A helix that exposes methionine, alanine and isoleucine beside lysine and arginine poses a mixed chemical problem: a binder has to cover greasy side chains without stranding the nearby charges away from water. The target here, a DUF7793 domain-containing protein from Pontibacter, presented such a site to a helical minibinder of 89 residues.

Target sequence: MANFEKEYEKSPIKTDCLELYLREGILYCIYNEVRELDLEKARICVQDRLNYIGEQVYPSLFDITQVKHSTKEARDYLADEGNTGVAASAILVTSPMVKMAANIYIHVNRPKNPTRMFTSKEEAVQWLSQYRA

Starting binder: MDWQEKLVEFYTRILEKVKDHPELKSFVEQVLEELKKAKNIKEVREVLEYFDRRYGHLQMKLYDYMSEDDLEELFDLFMALANAPDDEQ

Folding the sequences together gives this model.
């Protein structure tokens, strides 16, 4: 009974644009359904994540399966300033076509941290586990 | 929306940019040949996915010859194509 809360290292939260939780040293950052992720929303999402993690740095799973479109400004921001607090990025996508788009994103933005795309959450988490502190 | 026409127009522009690179020229010509045969959105996706799976290294190399605007356009086309319903077109 007393150890039930320890499945999550910190209480999960939902914001206007994200679901965030810490589990076994991995940050889960689940983007809500949105027709267009613009710069304003991207900044809010990153701030929500940074408020949640404080000064800590985590291997992080970014579930973008529900993001329909993004602007260039949002993508540029996420690749640079928006990458703060990330030890490694696993980007979760649903289909080969979305994976192809993600490859363009990685090519254009060249993330500073280890970054890899996945179509399986289990494989993404397994890969991220090597980056736990 | 005519996804076949949009992608054919895009890759035709890219063909001019790689006309002096025999391997990439041949790759783009093959993509165009198959795209021109596609009859619906499902077939367009299948063509693009086939070339990515079979010749993904060449697709990645092709990105080096695209401008930032070209890459943004292709990203947007792939995302729109991923999100479009199967019965569109």

All structures and effects on binding described here were computed, and none was measured. Each round applied its substitutions to the binder that was then the running best, initially the starting design.

## Round 1: F75W and N83Q

In binder helix 5, F75W enlarged a ring that lay against target Ala101, Ile104 and Tyr105, while N83Q changed a residue with no lasting target contact. The variant ranked level with the start and was set aside. Trp75 lost Tyr105 but hydrogen-bonded to the backbone of Ala101, possibly an even trade.

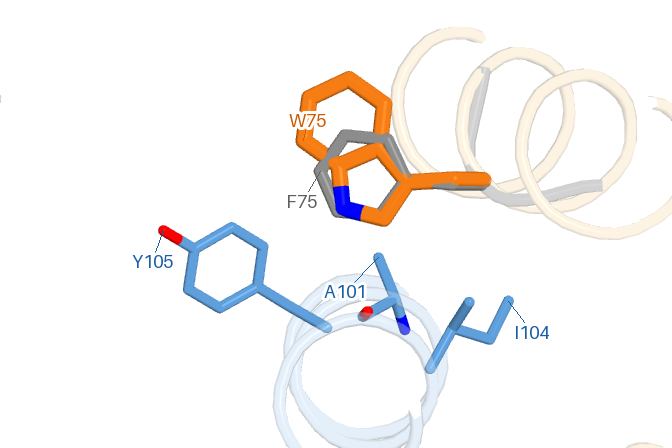
F75W beside target Ala101, Ile104 and Tyr105, with the old side chain gray, the new one orange and target residues blue. The close-ups each come from a single predicted structure, whose polar contacts are dashed; the description keeps to bonds found in a majority of the models.

## Round 2: L71F

L71F replaced a helix 5 leucine touching target Ile104, His107 and Val108. Predicted binding was about the same, so leucine stayed. The ring met the same partners, suggesting that extra bulk added little, and binder Met60 lost contact with target Asn103.

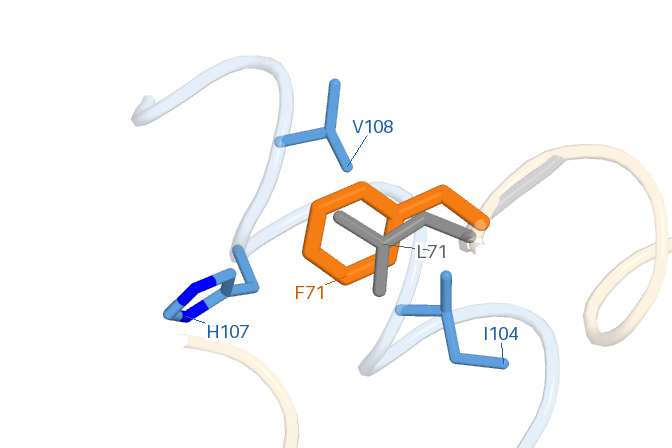
L71F with target Ile104, His107 and Val108.

## Round 3: Y63F and F78L

Y63F removed the hydroxyl from a helix 4 ring resting on target Ile104 and His107. F78L shrank a helix 5 residue spanning target Met97, Met100, Ala101 and Ile104. The pair scored alongside the running best and was not kept. Phe63 held both partners, whereas Leu78 reached only Met100 and Ala101, apparently a tolerable loss.

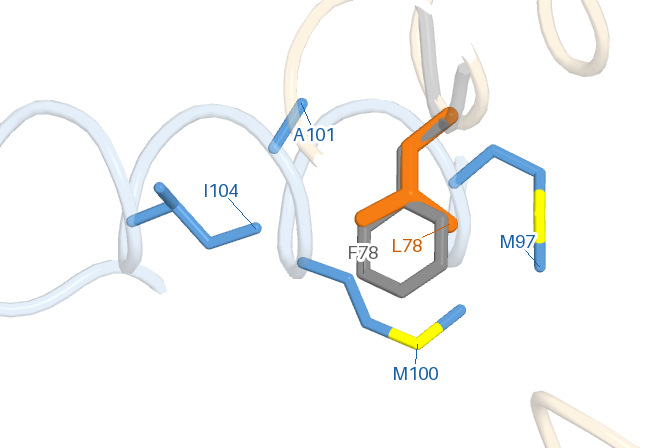
F78L with target Met97, Met100, Ala101 and Ile104.

## Round 4: D52I and M79Y

D52I removed a helix 3 charge next to target Met100, and M79Y replaced a helix 5 methionine touching target Ala101. The ranking hardly moved, and neither was retained. Ile52 still met Met100, while Tyr79 added target Lys68, His69 and a hydrogen bond to the backbone of Val67. The wider footprint brought no evident advantage.

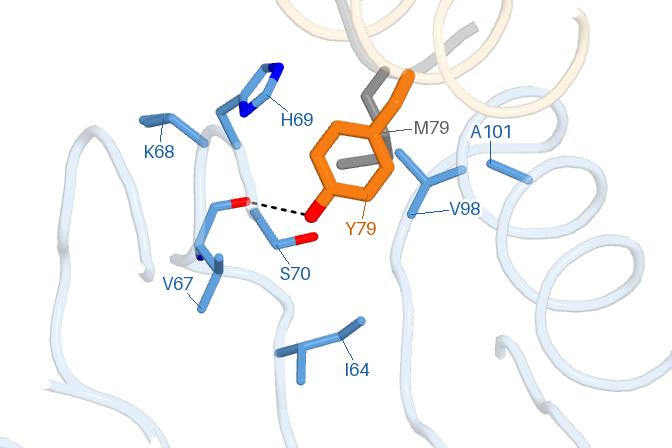
M79Y with target residues including Val67, Lys68, His69 and Ala101.

## Round 5: F78Y

F78Y added a hydroxyl to the ring covering target Met97, Met100, Ala101 and Ile104. By the model, binding was about as likely as before, and phenylalanine remained. Tyr78 preserved those contacts, presumably because the ring still did the packing.

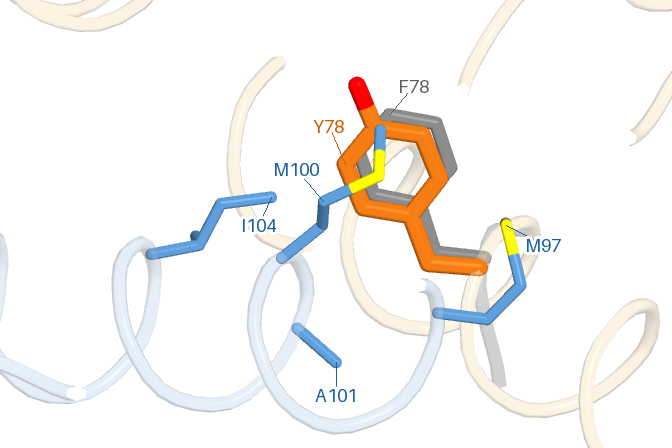
F78Y with target Met97, Met100, Ala101 and Ile104.

## Round 6: M79G

M79G deleted a side chain that leaned on target Ala101. This variant ranked about even and was left behind. Gly79 only grazed Ala101, so, taken with round 4, side-chain size here seemed to matter little.

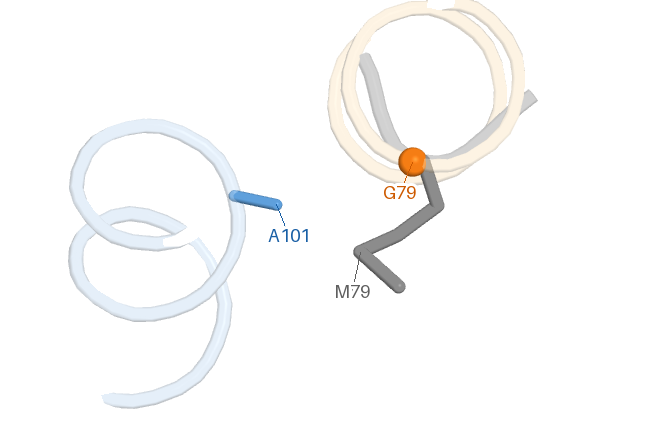
M79G with target Ala101.

## Round 7: K61G and D76N

K61G in helix 4 and D76N in helix 5 removed charges from residues that had no steady partner on the target. The design ranked higher and became the running best. Neither new residue engaged the target, so contacts did not explain the gain, and neither could be credited alone.

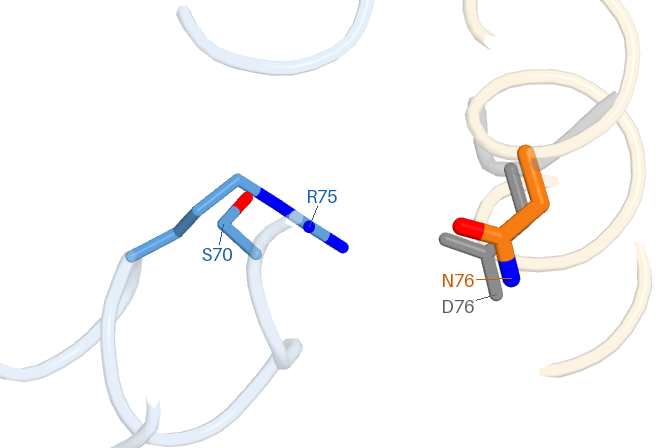
D76N with target Ser70 and Arg75.

## Round 8: E49Y and E72D

E49Y replaced a helix 3 glutamate lying against target Pro96 and Met97. E72D shortened a helix 5 glutamate that touched target Lys72 and formed a salt bridge with target Arg75. Predicted binding was weaker, and both were dropped. Tyr49 kept its neighbors, but Asp72 lost its own. Aspartate has the same charge with less reach, so the broken bridge was a plausible cause, though not an isolated one.

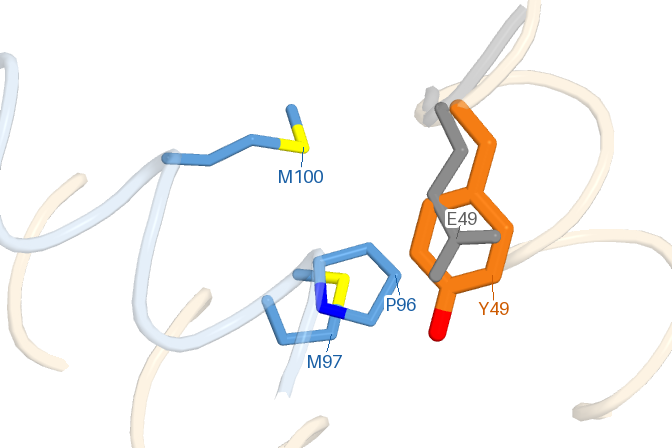
E49Y with target Pro96, Met97 and Met100.

## Round 9: E49K and A82S

E49K reversed the charge beside target Pro96 and Met97, and A82S added a hydroxyl to a helix 5 alanine touching Met97. The result scored much like the running best, which stood. Both positions lost Met97, but Ser82 hydrogen-bonded to target Ser95 and binder Asp64 gained a salt bridge with target Arg110, perhaps compensating.

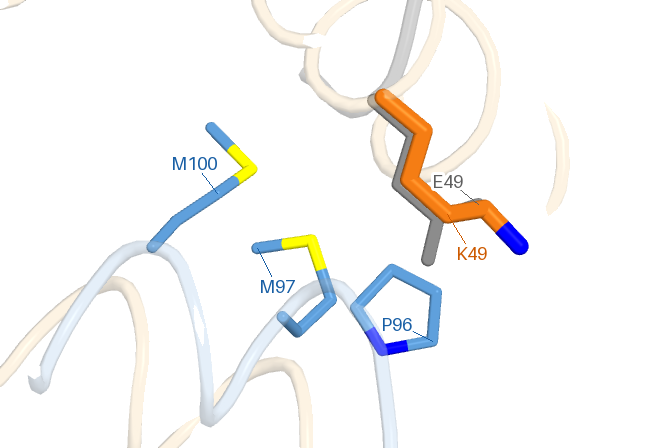
E49K with target Pro96, Met97 and Met100.

## Round 10: E68M and F75D

In helix 5, E68M replaced a glutamate touching target Lys72, and F75D replaced the ring now contacting target Arg75, Ala101 and Ile104. The variant was expected to be a weaker binder and was discarded. Met68 met target Val108 instead, and Asp75 retained only Ile104. Putting a carboxylate against a nonpolar surface was probably costly, although E68M may have contributed.

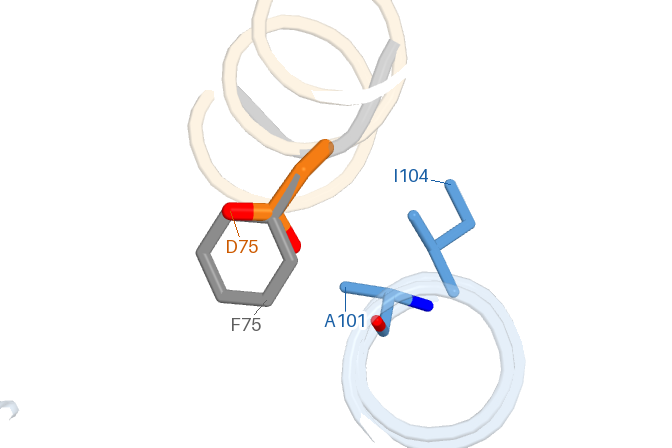
F75D with target Ala101 and Ile104.

## Round 11: K39E and Y63F

K39E reversed a loop charge with no stable target contact, while Y63F again trimmed the ring on target Ile104 and His107. Predicted binding was essentially unchanged, and neither was adopted. Phe63 kept those partners and added target Asn103. As in round 3, the hydroxyl appeared dispensable.

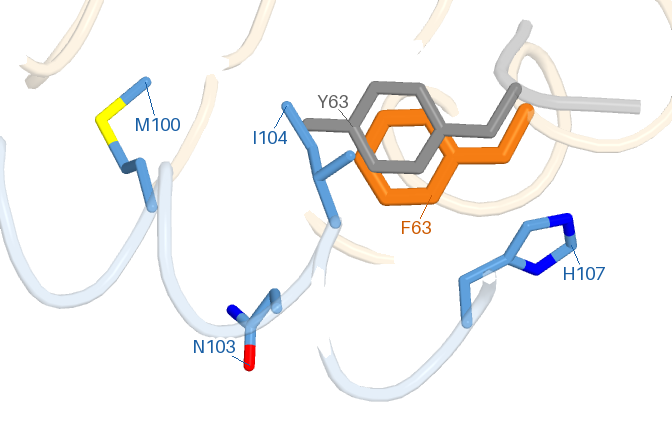
Y63F with target Met100, Asn103, Ile104 and His107.

## Round 12: I41A

I41A cut back a helix 3 isoleucine that made no persistent contact with the target. It scored above the running best and was carried forward. Ala41 had no target partner either. Alanine favors helices and may have helped the binder's fold, but the interface offered no explanation.

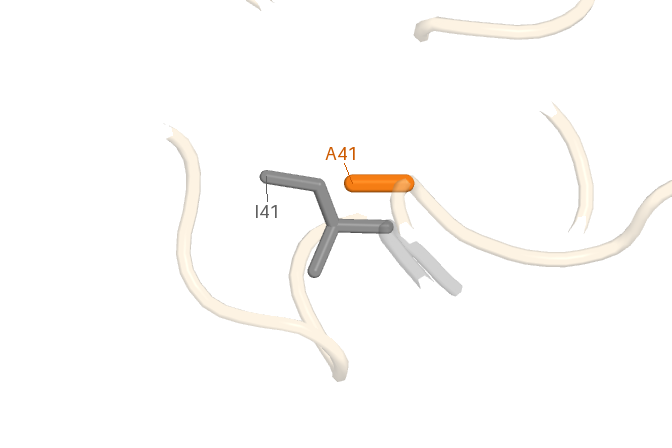
I41A, with no target residue near enough to be drawn.

## Round 13: F75M

F75M put a flexible chain in place of the ring against target Arg75, Ala101 and Ile104. The model made this variant less likely to bind, so phenylalanine stayed. Met75 exchanged Arg75 for target Tyr105. Since tryptophan had been tolerated, this position seemed to need a broad aromatic face as well as hydrophobicity.

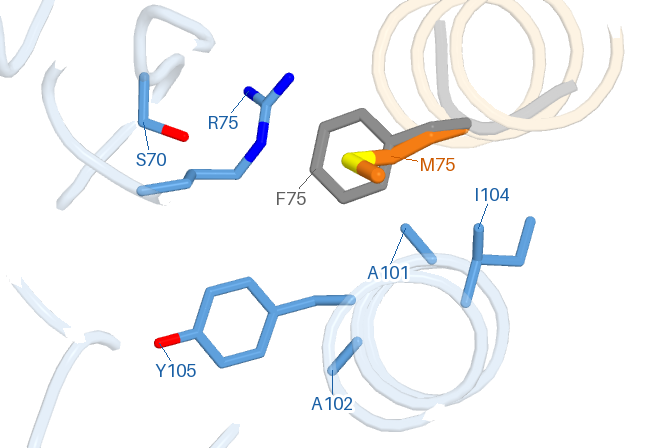
F75M with target residues including Arg75, Ala101, Ile104 and Tyr105.

## Round 14: E72W

E72W replaced the glutamate that touched target Lys72 and paired with target Arg75. It ranked lower and was not kept. Trp72 settled on target Tyr105 and Val108, while binder Glu68 gained Val108 and binder Phe75 gained Tyr105. The added packing apparently could not repay the lost salt bridge, in agreement with round 8.

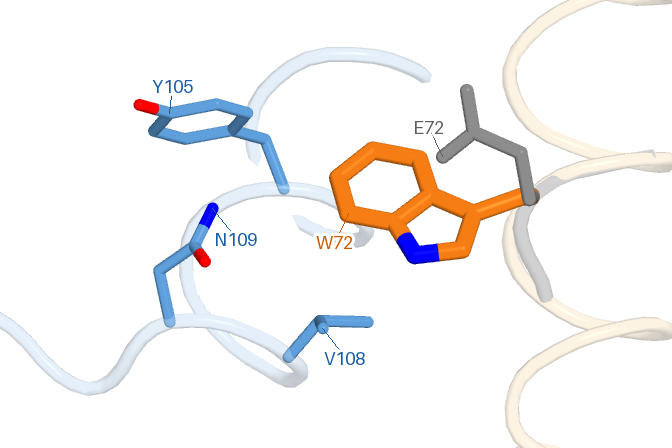
E72W with target Tyr105, Val108 and Asn109.

## Round 15: L48I and N76Q

L48I moved the branch point of a helix 3 side chain touching target Met97, and N76Q lengthened a residue with no steady partner. Predicted binding was stronger, and both entered the running best. Ile48 reached target Met100 as well as Met97, and Gln76 brushed target Ser70 and Arg75. Binder Gln59 also gained Met100, while binder Met60 lost target Asn103. Fuller coverage of the methionines may have helped, but the substitutions were not tested separately.

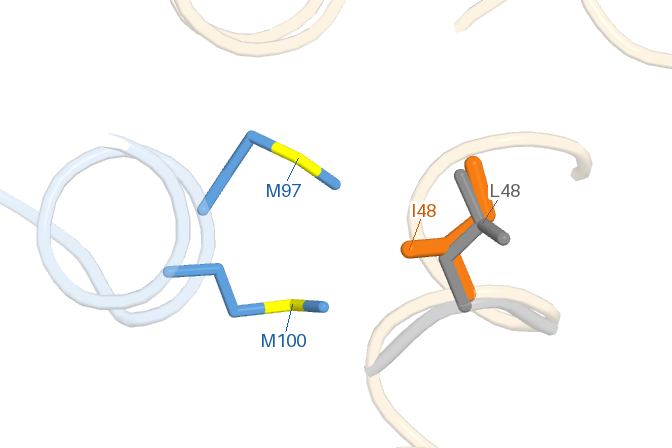
L48I with target Met97 and Met100.

## Round 16: R45L and L81I

R45L in helix 3 and L81I in helix 5 both altered side chains pressed against target Met97. The variant ranked far lower and was rejected. Leu45 still touched Met97, but Ile81 scarcely did, and binder Glu49 lost both its packing and its backbone hydrogen bond to that residue. A new hydrogen bond from binder Asn83 to the backbone of target Lys68 did not rescue it. Together, the substitutions likely disturbed the fit around Met97.

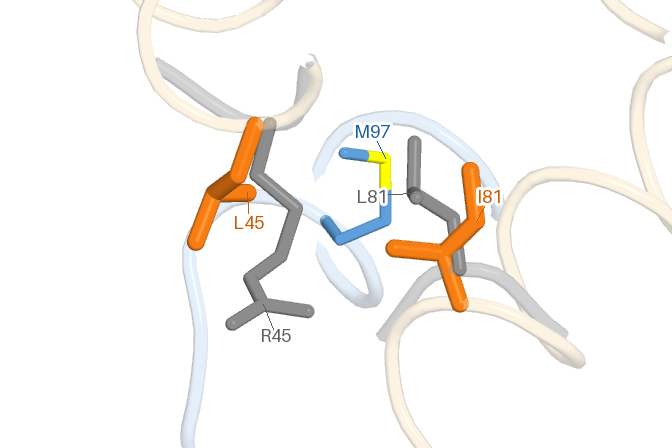
R45L and L81I with target Met97.

## Round 17: E49D and D64E

E49D shortened the glutamate that touched target Pro96 and Met97 and hydrogen-bonded to the latter's backbone. D64E lengthened a helix 4 aspartate hydrogen-bonded to target His107. The pair scored below the running best and was dropped. Asp49 kept only Pro96, and Glu64 made glancing contact with His107. Both hydrogen bonds vanished with the charges unchanged, which suggested that side-chain length mattered at one or both positions.

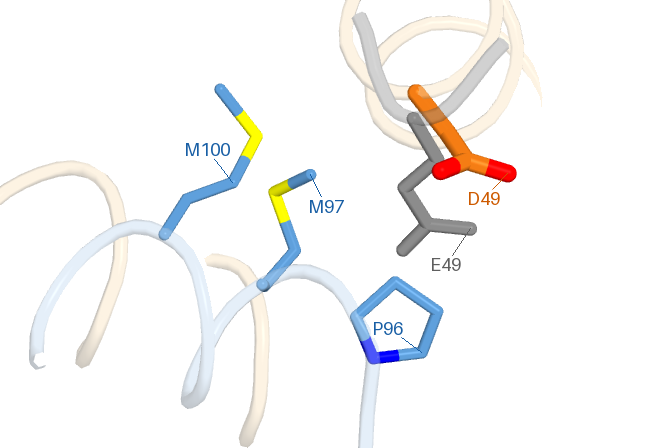
E49D with target Pro96, Met97 and Met100.

## What the target wanted

The overall best design came from round 15. It carried I41A, L48I, K61G and D76Q (by way of asparagine), ranked far above the start and had a confidently predicted interface.

Final binder: MDWQEKLVEFYTRILEKVKDHPELKSFVEQVLEELKKAKNAKEVREVIEYFDRRYGHLQMGLYDYMSEDDLEELFQLFMALANAPDDEQ

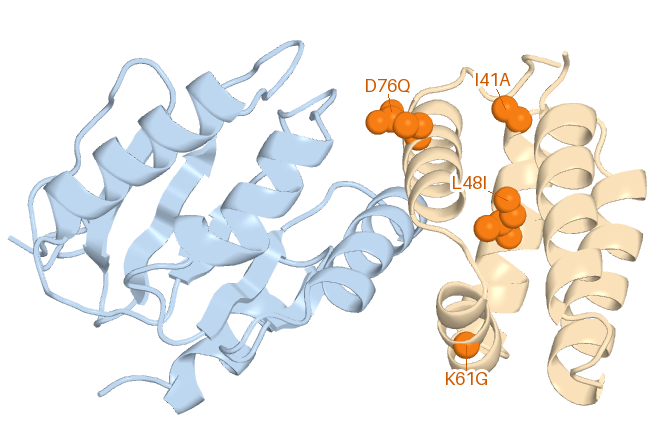
The final complex, with the target pale blue, the binder pale orange and side chains that differ from the start as orange spheres.

The predictions favored close, largely nonpolar packing along the target helix. Binder Arg45, Ile48, Phe78, Leu81 and Ala82 surrounded target Met97, while binder Tyr63, Leu71, Leu74 and Phe78 covered target Ile104. Binder position 75 did best with an aromatic ring, whereas positions 63, 71 and 78 accepted other hydrophobic or aromatic side chains, and 79 accepted even glycine.

Around this core, the predictions favored polar groups with suitable reach, most clearly binder Glu72 opposite target Arg75. Binder Glu49 and Asp64 supplied hydrogen bonds, although lysine at 49 was tolerated alongside A82S in an earlier background. The changes to avoid, by the model, were removing the ring at 75, trading the salt bridge at 72 for bulk, resizing the acids at 49 and 64 together, and above all the joint replacement of Arg45 and Leu81 around target Met97.